Mutating a minibinder against a Peribacillus NAD(P)H-binding protein

The starting design was a 63-residue minibinder that lay against an NAD(P)H-binding protein from Peribacillus, pairing one strand with the target and resting a helix on either side. All structures and binding effects described here were computed, and only experiments could confirm them.

Target sequence: MDKNGAIKLVDAAKKNGIERFVMLSSFGSDNPEQAQEGMRHYLEAKHDADEYLKASELTYTIVRPVTLTNEQAIGKIFADEKVDHTNKSIPRTDVAAVLAQSVIEEKTFNKTFKIFSGTLRIKEALNNI

Starting design: QSLPKKTIEELKKLKDPDVIIIGPNGEVVLFYDEDKFDPKKIFKAIKRFLKKGGVNIAVRKKQ

Here is the predicted structure of the unmutated complex.
Amino acid sequence: MDKNGAIKLVDAAKKNGIERFVMLSSFGSDNPEQAQEGMRHYLEAKHDADEYLKASELTYTIVRPVTLTNEQAIGKIFADEKVDHTNKSIPRTDVAAVLAQSVIEEKTFNKTFKIFSGTLRIKEALNNI
Amino acid sequence: QSLPKKTIEELKKLKDPDVIIIGPNGEVVLFYDEDKFDPKKIFKAIKRFLKKGGVNIAVRKKQ
């Protein structure tokens, strides 16, 4: 999804009385200039969509996962707003759990954070952001 | 424009669903109050769309 698609989605949500928006972004979307050349355009689009959502009136959550895998869910993550570098990955099923929990988790409201496999249960990690 | 118009049109036609799960190709799954917000069903929809390349979640009113 490029930045125009995500921005149009945010605009459509606002027009239709949506108040809460949870968006899946990417770990490197805060610093797309540091990406490998093949990833820079993708991460720039993610960055612009992130900033558009943050500037909206929606109660947002932006989740920035590291590389997703198809491995079995661990049920435990690390979550923080500021992580500069990591070699870790995260199973897609754990990302899905983070996104689902974020819908109702008030500690994630108006937060942008990075996630990867870690040592805390998902709800506990999200409450410590 | 990379997002299909179908997704945008679906959002415009919505009749107050509680939760909207939006896939990368404009697919949507709608959850209404009569579905009794079920975390398992929401989780399954999110998982499916993640495997297809991405997901966004819109919620009309929290609580």

In the binder's third strand, I57 and V59 made backbone hydrogen bonds with target V22, E19 and R20. Its second helix laid F43, I46, K47 and L50 along target residues 92–100, while its first helix met target K8, L9 and A12. Below, residues belong to the binder unless marked as the target's.

The first candidate, K6E with K51D, was predicted to bind more tightly and became the parent sequence. Position 6 had no lasting contact, and position 51 only grazed target R92 before and after. Aspartate may suit that positive neighbour better than lysine, but the two mutations were not separated.

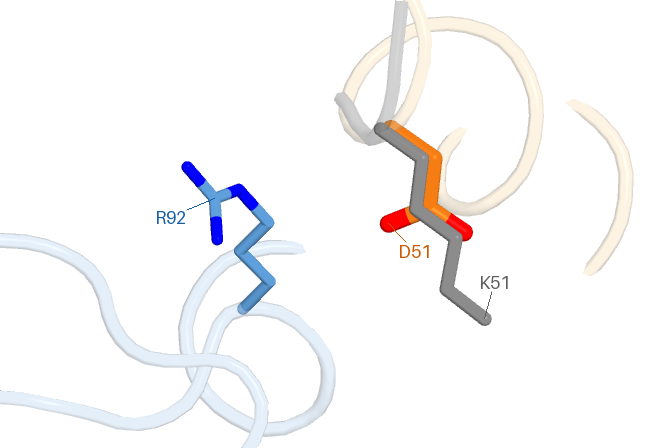
K51D is shown near target R92, with the old side chain gray, the new one orange and the target blue. Here and below, any dashes link polar atoms that lie close in one sampled model; only those that persist from model to model count as bonds in the text.

With G53D and N56H, computed binding fell sharply. N56 had rested on target L9 and F21, while G53 lay in a loop without steady contact. The candidate had no reliable pose, so there were no new contacts to explain the loss.

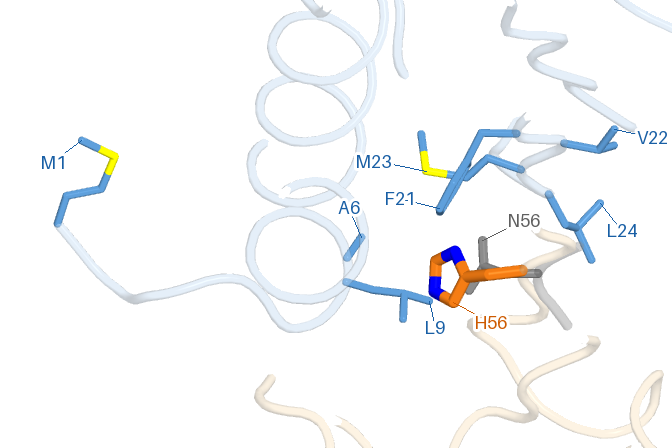
N56H is shown with target L9, F21, M23 and L24.

The modelled interface deteriorated with D35K and K47E. Position 35 stayed clear of the target. K47 had lain across target R92, T93 and A96, whereas glutamate offered only a hydrogen bond to target T93, and the binder shifted. Lysine's longer hydrocarbon stem may have provided useful packing.

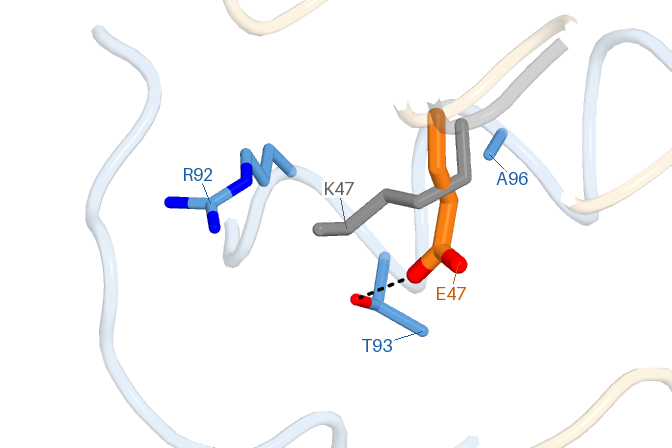
K47E is shown with target R92, T93 and A96.

A candidate carrying L3D and N56L was predicted to bind much more weakly. Position 3 lost its faint contact with target G5 and K8. L56 added target M1 and M23 to its neighbours, but R60 lost a backbone hydrogen bond to target E19. More hydrophobic contact at one site did not guarantee a better interface.

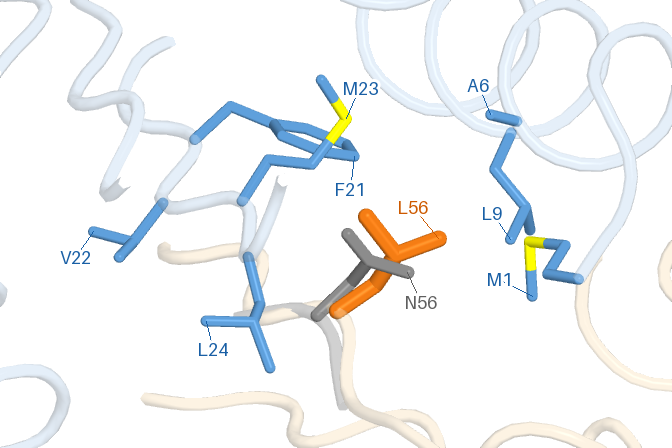
N56L is shown with target M1, L9, F21 and M23.

Computed binding went down with K12E and Q63E. The first mutation removed a positive charge near target K15, and the second ended light contact with target E106 and F109. Neither glutamate found a partner, and the pose shifted, taking F37 off target V103 and I104. Any relief of repulsion was apparently outweighed.

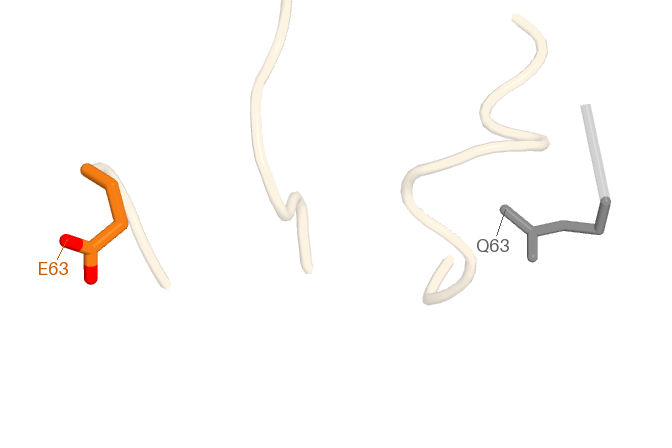
Q63E is shown with the old binder laid onto the new pose and no target residue close enough to draw.

F43W together with K61G also lowered computed binding. Tryptophan kept phenylalanine's contacts with target T93, A96 and A97 and added a hydrogen bond to the target T93 backbone. Position 61 still brushed target E19, but R60 lost its backbone bond there. A flexible glycine might have loosened the strand's end, although the larger ring could also have been responsible.

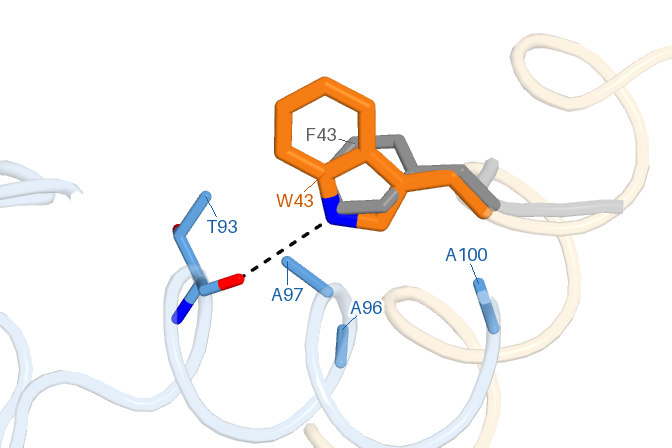
F43W is shown with target T93, A96, A97 and A100.

When K47E and N56L were combined, the modelled interface deteriorated greatly. E47 again traded broad packing for a hydrogen bond to target T93, L56 again reached target M1 and M23, and the binder moved. Both mutations had appeared in poorer candidates, but neither had been tested alone.

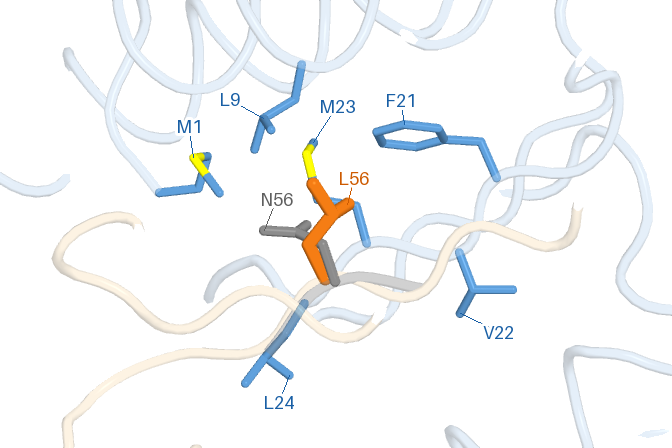
N56L is shown among target M1, L9, F21 and M23.

L3Q with L50A sent computed binding steeply down. L3 had only skimmed the target, whereas L50 had nestled against target R92, V95 and A96. Both mutations removed hydrophobic surface, but without a dependable pose the cause remained uncertain.

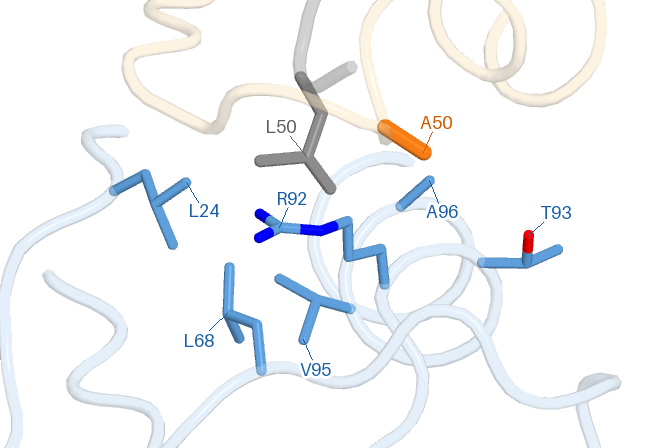
L50A is shown with target L68, R92, V95 and A96.

The candidate with P4N and R60H was predicted to bind more weakly. Position 4 remained peripheral. R60 had packed against target I18 and bonded through its backbone to target E19, while the shorter histidine scarcely reached target N16 and I18, suggesting a less secure end to the strand.

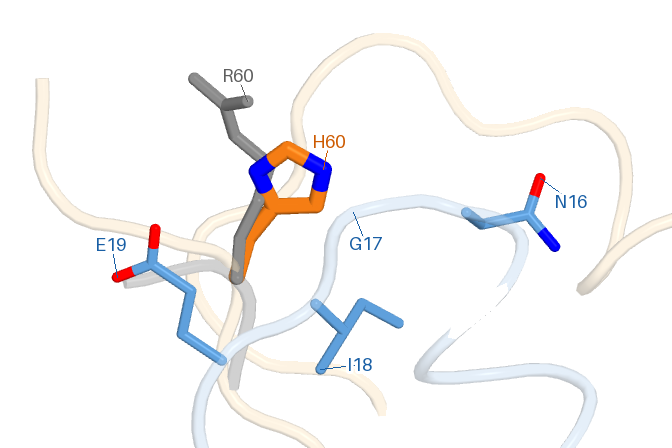
R60H is shown with target N16, G17, I18 and E19.

With P17Q and N56H, computed binding went up, and this candidate became the parent sequence. Position 17 made no steady contact in either form. H56 kept target F21, exchanged target L9 for M23, and hydrogen-bonded to the backbone of target L24. A ring that can both pack and hydrogen-bond plausibly suited this strand edge, so histidine's earlier poor showing probably reflected its pairing with G53D. The pose also shifted, placing the first helix so that E6 formed a salt bridge with target R121 and T7 a hydrogen bond with target Q101.

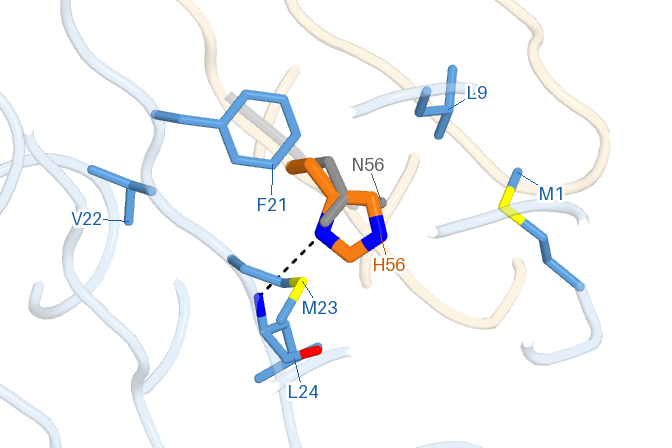
N56H is shown beside target F21, M23 and L24.

I20Y and I57L left computed binding about the same and were not kept. Tyrosine made fuller contact with target I18. L57 preserved both the backbone bond to target V22 and the packing against target L99 and V103, as might be expected of a similarly sized hydrophobic residue.

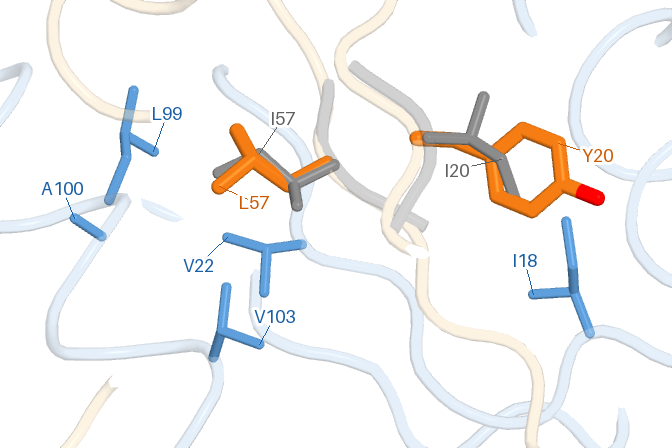
I57L and I20Y are shown with target I18, V22, L99 and V103.

The modelled interface deteriorated markedly with L14K and L50F. L14 had covered target V103 and I104, but lysine retained only the latter. F50 reached target L24 and L68 while leaving target A96. A charge on a hydrophobic patch, an oversized ring, or both could explain the loss.

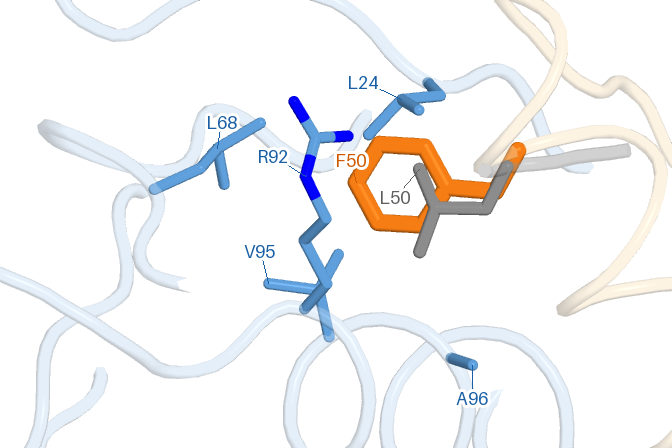
L50F is shown with target L24, L68, R92, V95 and A96.

L50A with Q63L made little difference to computed binding, and the parent sequence stood. Position 63 stayed free of the target. Alanine gave up leucine's packing and only grazed target L24 and L99, while D51 settled against target R92 and V55 against target L24, perhaps compensating. Leucine at position 50 thus appeared dispensable in this background.

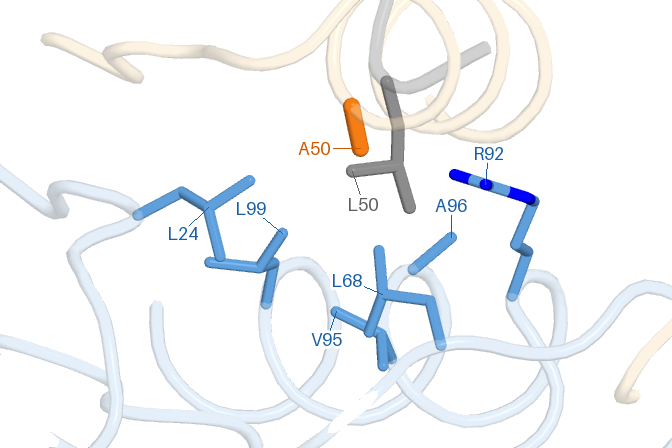
L50A is shown with target L24, R92, V95, A96 and L99.

Reversing an earlier mutation with E6K, together with E10G, reduced computed binding. E6 had paired with target R121, and E10 had formed a salt bridge with target K123 and a hydrogen bond with target Q101. Neither replacement held a contact, and the binder shifted, pulling T7 off target Q101. The glutamates probably helped to position the first helix.

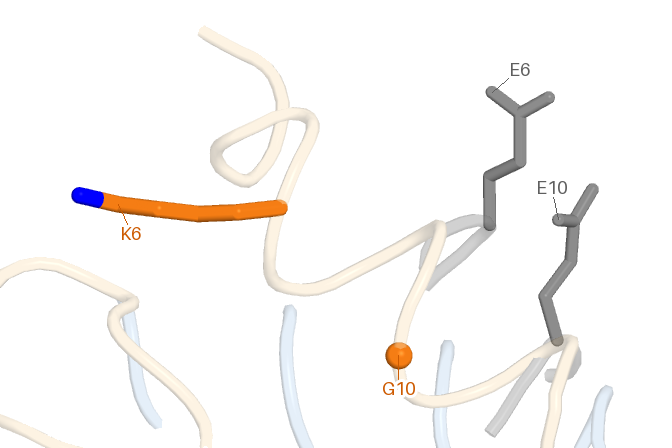
E10G and E6K are shown with the old binder laid onto the new pose and no target residue within drawing range.

A candidate with T7L and H56I was predicted to bind about as tightly as the parent sequence, which was retained. L7 lost the hydrogen bond to target Q101 but added packing against target A97. Likewise, I56 lost the bond to target L24 but gained target L9. Hydrophobic contact may have offset the missing polar interactions.

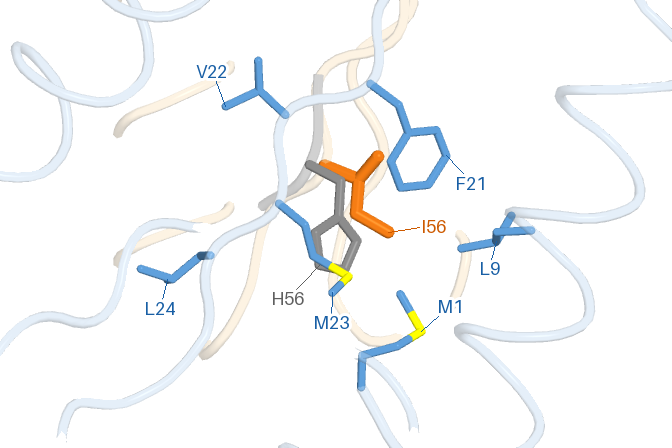
H56I is shown with target L9, F21, M23 and L24.

Computed binding dropped a long way with L14E and R60F. Glutamate, like lysine before it, kept target I104 but lost target V103. F60 lay against target G17 and I18 but could not reproduce arginine's hydrogen bond to the target N16 backbone. Either loss could have mattered.

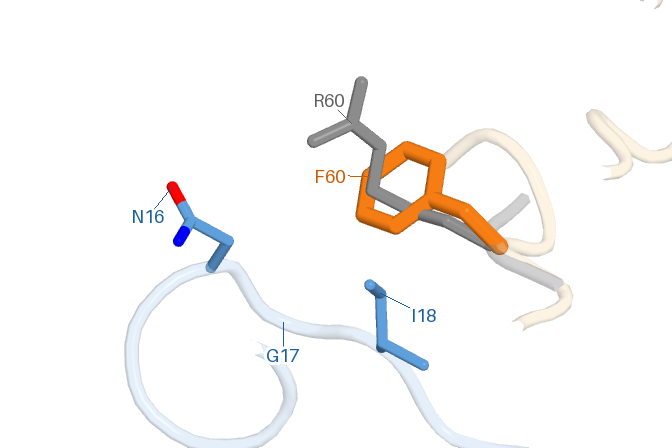
R60F is shown with target N16, G17 and I18.

The best design overall carried K6E, P17Q, K51D and N56H. It had a confidently modelled interface and was predicted to bind far more tightly than the starting design.

Final design: QSLPKETIEELKKLKDQDVIIIGPNGEVVLFYDEDKFDPKKIFKAIKRFLDKGGVHIAVRKKQ

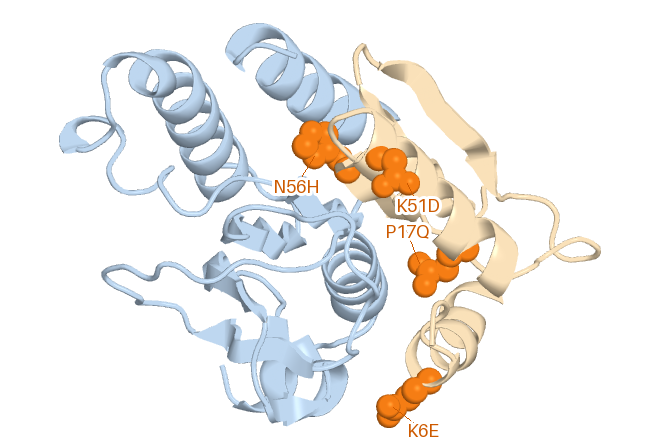
The final complex is shown with the target pale blue, the binder pale orange and the mutated side chains as orange spheres.

For this target, the predictions favored a binder strand paired through positions 57 and 59 with target E19, R20 and V22, with an aliphatic side chain at 57 facing target L99 and V103. Histidine suited position 56, as did isoleucine alongside T7L, and arginine suited position 60. Along target residues 92–100, the preferred design packed hydrophobic F43, I46 and L50 and the long stem of K47, although position 50 could accept alanine in one setting. It also placed glutamates at 6 and 10 opposite target R121 and K123, and leucine at 14 over target V103 and I104.

The predictions argued against a charge at 14, glutamate at 47, larger rings at 43 or 50, leucine at 56, and histidine or phenylalanine at 60. Because the mutations came in pairs, each of these single-position preferences remains an inference.